# Designing a minibinder against ribonuclease H from Porphyromonas gulae

The binder covers a patch of ribonuclease H from Porphyromonas gulae where helices meet strands and neighbouring loops. Leucine and aromatic side chains make parts of this surface oily, while lysine, arginine and aspartate supply charge. The starting minibinder has 75 residues and faces the target with its first two helices and the loop between them.

Target sequence: MYIAFTDGSATTKGRKTGGAAYIILDKNKKVLYENSKGFVGTTNNRMEMLAIISAVAWIPKGNTIRVYTDSRYCIQMFTAETISKEAKNQDLIKLFHKVVRHKRIQFVWVKGHNGDKWNERADRLATTAHAKISRI

Starting binder sequence: EDEDDDDEDMVARLLATAYFAHEQEEEKNKIMQKIMNASPKDRIKYIKILIKLLKKKGKNSDRAEDLLEHLEKNQ

Folding the sequences together gives this model.
């Protein structure tokens, strides 16, 4: 059992900067890996999706990952059996299904800014990465 | 066979890494989508293009080069 906390956000104006972060834990809450990056020309939904995809890609096949996210959009898009050909972000939806192959995923929706230590850490990683790319 | 599954897993991990490194770089996103959608035979040429783009921008290409070598051995 692996546990992931993810966060992603982007501005809607200007260069449309954003940040994405993920933290991978074992069942005993030991941090196995974490990463974050800032981006330009992106959206909230793409940052949230990319954080989840990266977390799932990190774990070995044949394993279960529990993903904590505040994105109902991601849960809806990643668990739907069919996606309209007119849906946005189809490249990331397809990538998710490739990385989740031979794995099990459990989504846990959480309210944003809920005071949880790990949600706050993921938020700080994403916000810090976003701030770095925003400085010009 | 398990080798074909391993190839697909390696390609998926390469693509996830590339998207996290290069999200919103239009030229690279186009190549990554071509890799994602290509047959096993056709993906080799797109991986070579991705390697060239990564090197041109001074970015790490080691994972993509390792995958290319593995796929060419299986041809």
């Amino acid at each position: 059992m692996y546990i992931a906390f993810t966060d992603g956000s982007a501005t809607t104006k200007g260069r449309k900067t954003g940040g994405a972060a993920y933290i991978i834990l074992d069942k005993n809450k030991k941090v196995l890996y974490e990463n974050s990056k800032g981006f330009v020309g992106t959206t909230n939904n793409r940052m949230e999706m990319l954080a989840i995809i990266s977390a799932v890609a990190w774990i070995p096949k044949g394993n279960t990952i529990r993903v904590y996210t505040d994105s109902r959009y991601c849960i809806q898009m990643f668990t739907a059996e069919t996606i309209s050909k007119e849906a946005k972000n189809q490249d990331l939806i397809k990538l998710f299904h490739k990385v989740v192959r031979h794995k099990r995923i459990q989504f846990v929706w959480v309210k944003g800014h809920n005071g949880d230590k790990w949600n706050e850490r993921a938020d700080r990683l994403a916000t810090t990465a976003h701030a770095k790319i925003s400085r010009i | 066979e398990d080798e074909d599954d391993d190839d697909e897993d390696m390609v998926a991990r390469l693509l996830a890494t590339a998207y996290f490194a290069h999200e919103q770089e239009e030229e690279k996103n186009k190549i990554m989508q071509k890799i994602m959608n290509a047959s096993p035979k056709d993906r080799i040429k797109y991986i070579k293009i991705l390697i060239k783009l990564l090197k041109k921008k001074g970015k790490n290409s080691d994972r993509a080069e390792d995958l290319l070598e593995h796929l060419e051995k299986n041809q």

Every structure and binding outcome here comes from computation, not experiment. Each variant makes one or two swaps in the binder and is compared with the reference, the best design up to that point.

Variant 1. As a result of glutamine in place of Ala12 and tyrosine in place of Met36, predicted affinity decreases sharply. In the reference, Ala12 in the first helix rests against target Lys98 and Val99, and Met36 in the second lies across target Asp91, Lys94, Leu95 and Lys98. The variant cannot be placed reliably on the target. Both new side chains are bulkier, so crowding is plausible, but either could be responsible.

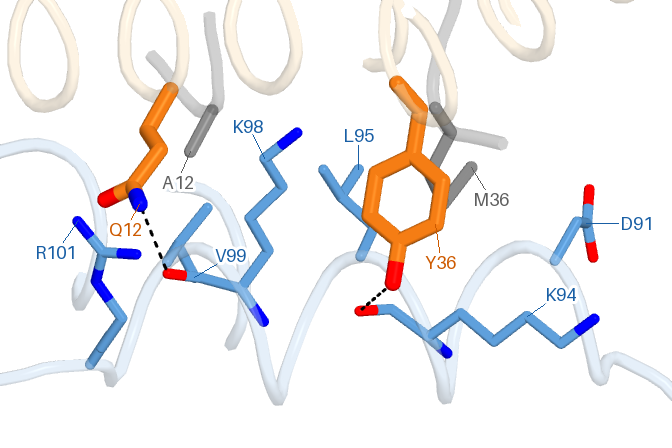
Gln12 and Tyr36 near target Asp91, Lys94, Leu95, Lys98 and Val99, with old side chains gray, new ones orange and target residues blue. In every panel, a dashed line is a polar contact in that particular model; only those that persist from model to model count as bonds in the text.

Variant 2. Here lysine in place of Ala21 is examined. Predicted binding is essentially unaffected. Either side chain at this first-helix position only grazes target Lys37, which may explain why the added charge matters little. The starting design remains the reference.

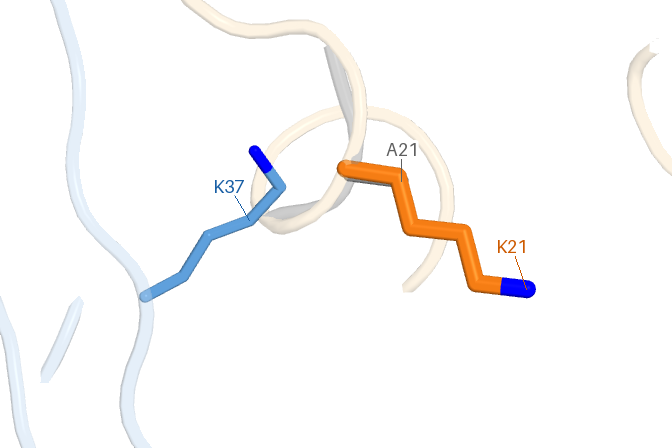
Lysine in place of Ala21, beside target Lys37.

Variant 3. There is reason to expect that tyrosine in place of Phe20, with glutamate in place of Gln24, makes binding weaker. Phe20, in the first helix, sits against target Tyr22, Asn35, Ser36, Lys37, Phe39 and Leu50. Tyrosine gains hydrogen bonds to Asn35 and the Lys37 backbone but leaves Ser36 and Leu50. In the binder's loop, Glu24 touches target Val40, giving up the glutamine's backbone hydrogen bond to Gly41 and its contact with Thr42. The new bonds may not repay these losses, though neither swap is isolated.

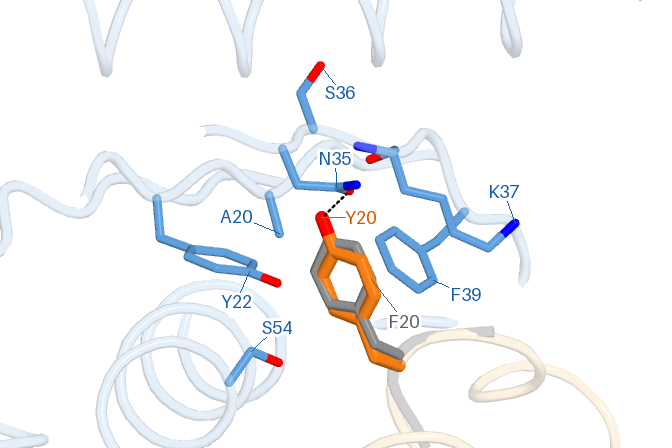
Tyrosine in place of Phe20, with target Tyr22, Asn35, Ser36, Lys37 and Phe39.

Variant 4. Here isoleucine in place of Gln33, together with leucine in place of Met36, raises predicted binding. Both second-helix positions keep their target partners: Asp91 for Ile33, and Asp91, Lys94, Leu95 and Lys98 for Leu36. Branched, oily side chains may fit Leu95 and the lysines' carbon stems more snugly. Elsewhere, binder Phe20 gains packing while Glu23 loses its salt bridge to target Arg46. The credit belongs to the pair, and this variant becomes the reference.

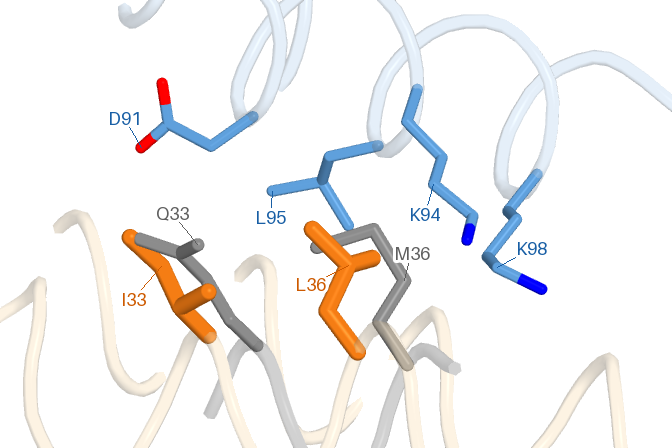
Ile33 and Leu36 in place of glutamine and methionine, with target Asp91, Lys94, Leu95 and Lys98.

Variant 5. With glycine in place of Ala16 and tyrosine in place of Phe20, binding is predicted to be far worse than the reference's. Ala16 lightly brushes target Ile53, Ser54, Ala57, Leu95 and Val99, and no dependable bound structure emerges for the variant. Glycine could loosen the first helix, and tyrosine's hydroxyl could disturb the ring's fit. Tyr20 appears in both this setback and variant 3, but never alone.

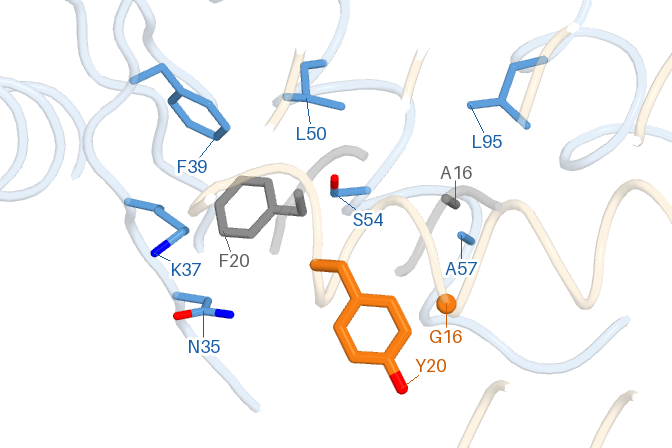
Gly16 and Tyr20 laid onto the earlier design's pose, near target Asn35, Lys37, Phe39, Leu50, Ala57 and Leu95.

Variant 6. As a result of alanine in place of Leu36, predicted affinity drops steeply. The binding arrangement becomes uncertain, and this time a single swap is responsible. A methyl group probably cannot cover the target surface from Asp91 to Lys98 that leucine and methionine both reach.

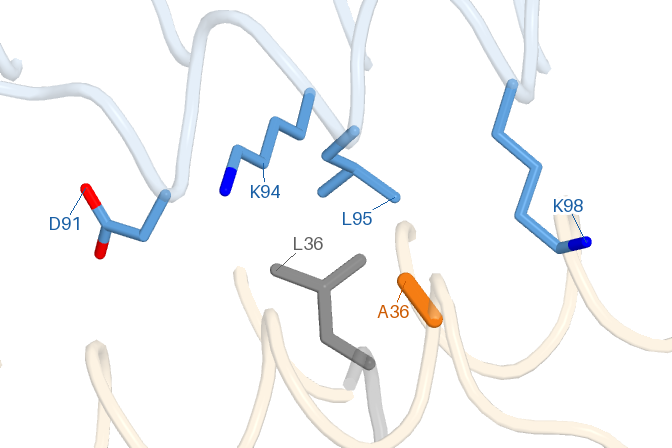
Alanine in place of Leu36, facing target Asp91, Lys94, Leu95 and Lys98.

Variant 7. Here glycine in place of Gln24 is examined. Predicted binding is greatly enhanced. In the current reference the glutamine leans on target Val40, whereas glycine only skims Val40 and Gly41. Binder Glu23 and Glu25 lose backbone hydrogen bonds to Val40, but Glu23 now packs against target Phe39 and Thr42 and hydrogen-bonds to the latter. Glycine's small size and flexibility plausibly let the loop settle into a better fit. This variant is the new reference.

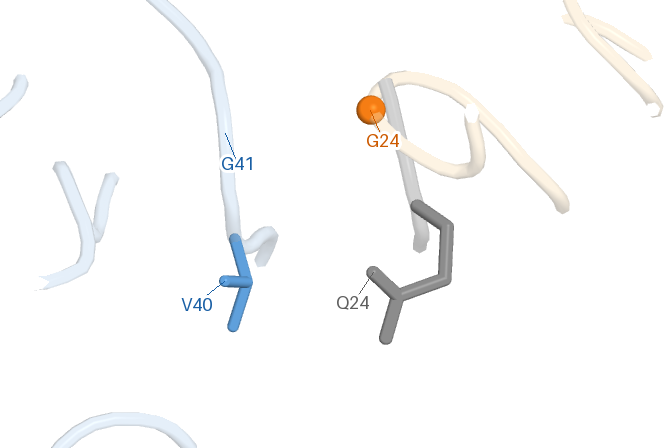
Glycine in place of Gln24, beside target Val40 and Gly41.

Variant 8. There is reason to expect that leucine in place of Glu8 makes binding neither stronger nor weaker. This first-helix position trades a salt bridge with target Lys98 for packing against Arg101. The two may be of similar worth, and Glu8 stays.

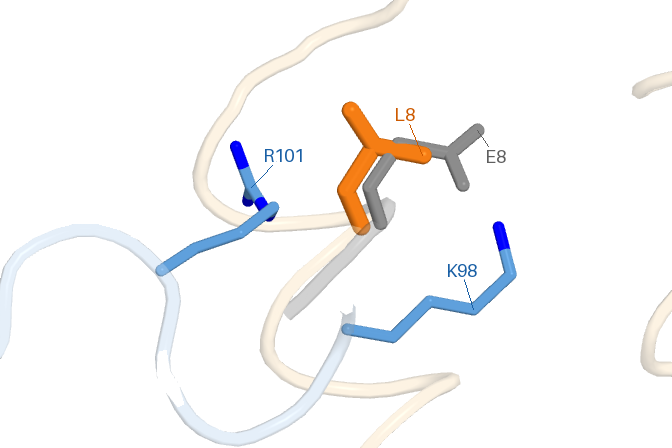
Leucine in place of Glu8, with target Lys98 and Arg101.

Variant 9. Here glutamine in place of Glu1, with tryptophan in place of Phe20, keeps predicted binding steady. Position 1 makes no lasting contact in either form. Tryptophan retains the phenylalanine's partners and also reaches target Ala20 and Ser54. The site seems to accept a larger ring without rewarding it, and neither swap is kept.

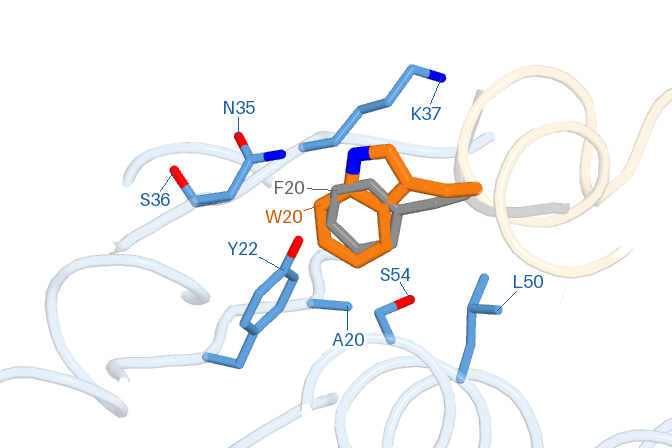
Tryptophan in place of Phe20, among target Ala20, Tyr22, Asn35, Lys37, Leu50 and Ser54.

Variant 10. With glutamine in place of Glu1 on its own, predicted binding is about equivalent to the reference's. The binder's tip still has no stable partner on the target. This supports reading variant 9 as two neutral swaps rather than opposing effects.

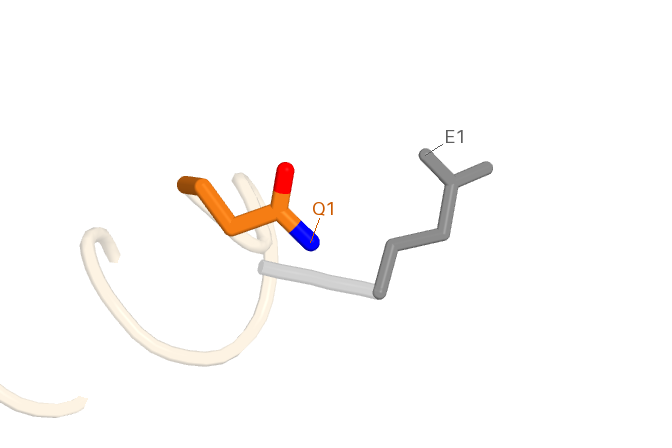
Glutamine in place of Glu1, with the old binder laid onto the new pose and no target residue near enough to draw.

Variant 11. With lysine in place of Ala21, now on the current reference, predicted affinity holds. A glancing contact with target Lys37 becomes a hydrogen bond from the binder's backbone. That bond brings no clear benefit, and alanine stays.

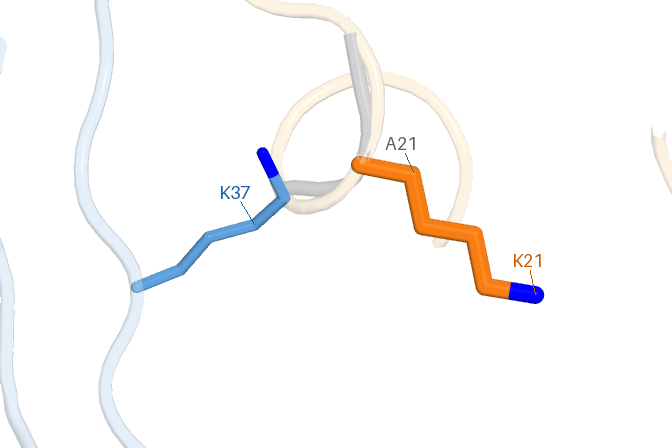
Lysine in place of Ala21, next to target Lys37.

Variant 12. Here tryptophan in place of Glu23 and arginine in place of Leu36 are examined. Predicted binding is severely diminished, and the complex cannot be modelled with confidence. Tryptophan cannot reproduce the glutamate's salt bridge to target Arg46, while arginine brings positive charge to a site flanked by target Lys94 and Lys98. Either could be enough to explain the loss.

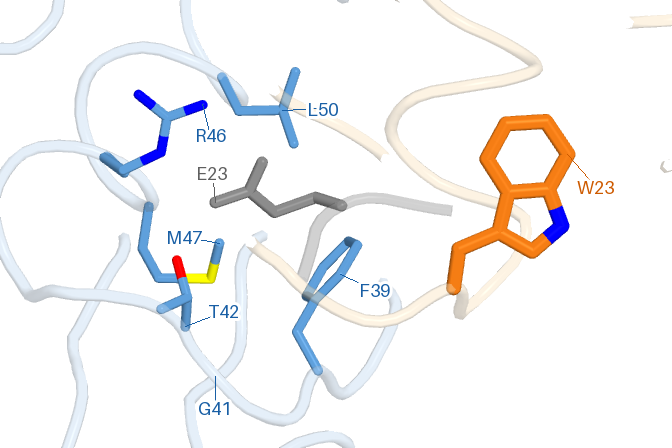
Tryptophan in place of Glu23, laid onto the earlier design's pose near target Phe39, Thr42, Arg46 and Leu50.

Variant 13. There is reason to expect that phenylalanine in place of Tyr19, with glutamine in place of Phe20, makes binding much weaker. Tyr19, in the first helix, hydrogen-bonds to target Asp91 and lies against Leu92 and Leu95. The swaps remove its hydroxyl and replace the neighbouring ring with a polar amide. No trustworthy placement results, so the variant's contacts cannot separate the two effects.

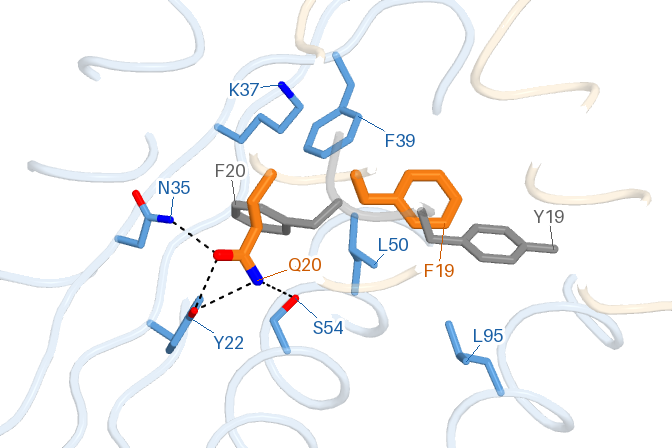
Phe19 and Gln20 in place of tyrosine and phenylalanine, with target Tyr22, Asn35, Phe39, Leu50 and Leu95.

Variant 14. Here glutamate in place of Asp5, with phenylalanine in place of Tyr19, leaves predicted binding about level. Position 5, early in the first helix, loses its salt bridge to target Arg101 and hydrogen bond to His102, while binder Asp6 switches from Lys61 to Arg101. Phe19 lets go of target Asp91 but keeps Leu92 and Leu95 and adds Leu50. The hydroxyl thus looks dispensable, pointing to Gln20 as the likelier problem in variant 13. The reference stands.

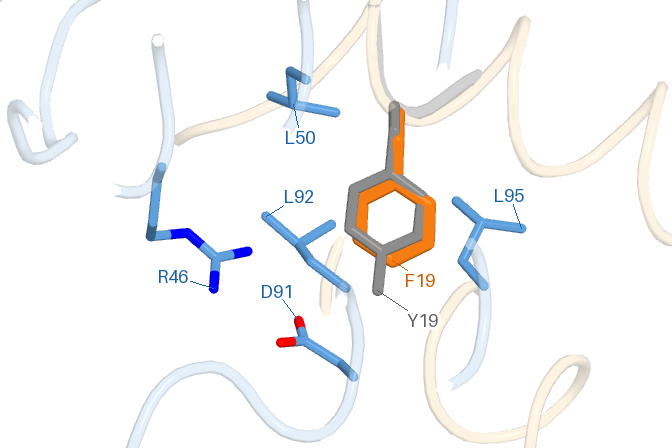
Phenylalanine in place of Tyr19, with target Leu50, Asp91, Leu92 and Leu95.

Variant 15. With aspartate in place of Glu23, binding is predicted to match the reference's closely. The shorter acid loses target Thr42 and sits near the like charge of Asp91, yet keeps Phe39, Leu50 and the Arg46 salt bridge. Those retained contacts may suffice, so the Thr42 bond alone is unlikely to explain variant 7. Glu23 stays.

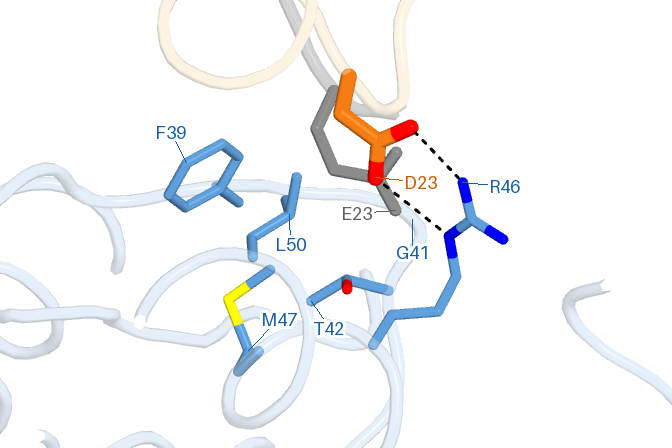
Aspartate in place of Glu23, with target Phe39, Thr42, Arg46 and Leu50.

Variant 16. As a result of methionine in place of Gly24, predicted affinity decreases greatly. Methionine presses against target Gly41 and Thr42, while binder Glu23 loses its packing on Thr42 and Ile33 leaves target Asp91. Like glutamine before it, a long side chain here seems to hinder the loop's fit despite making contacts of its own.

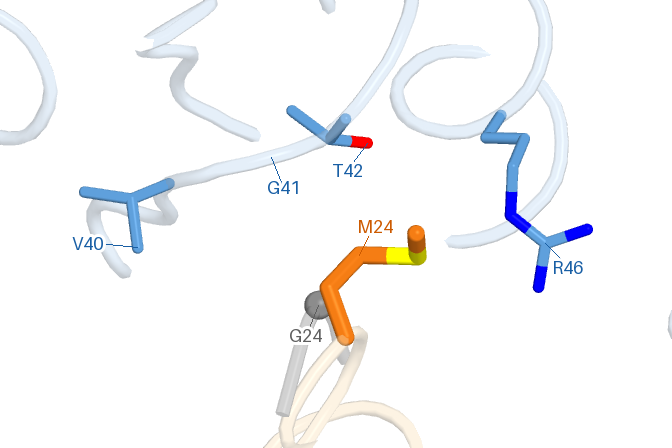
Methionine in place of Gly24, near target Val40, Gly41 and Thr42.

Variant 17. Here serine in place of Asp5 is examined. Predicted binding is largely unchanged. Serine only brushes target Arg101 and His102, giving up the salt bridge and hydrogen bond. Nearby binder Asp9 also pairs with Arg101 in the reference, which may cushion the loss. Asp5 stays.

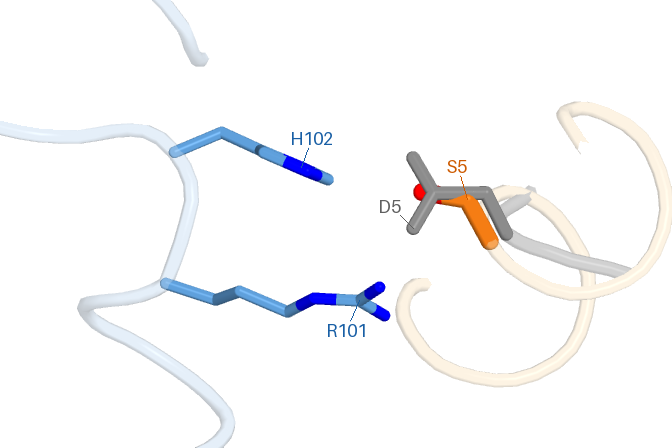
Serine in place of Asp5, with target Arg101 and His102.

The best design overall is variant 7, carrying Gly24, Ile33 and Leu36. It is predicted to bind far better than the starting design, with a confidently modelled interface.

Final binder sequence: EDEDDDDEDMVARLLATAYFAHEGEEEKNKIMIKILNASPKDRIKYIKILIKLLKKKGKNSDRAEDLLEHLEKNQ

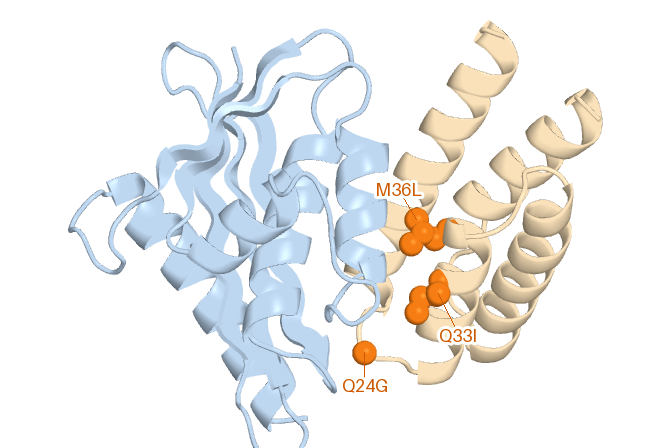
The whole final complex, with the target pale blue, the binder pale orange and side chains that differ from the start shown as orange spheres.

For this target, the predictions favor an interface carried by binder positions 19, 20, 23 and 36. Position 19 takes tyrosine or phenylalanine against target Leu92 and Leu95, and position 20 takes phenylalanine or tryptophan against Tyr22 and Phe39. Position 23 suits either acid facing target Arg46, with glycine beside it at 24. Position 36 wants a medium-sized oily side chain over target Leu95, best seen as leucine paired with isoleucine at 33. Binder positions 1, 5, 8 and 21 tolerate the swaps tried.

The clearest things to avoid, by these predictions, are alanine at 36 and a long side chain at 24. Glutamine at 12, glycine at 16, tyrosine or glutamine at 20, tryptophan at 23, and tyrosine or arginine at 36 also deserve caution, although each fares badly only in combination with another swap.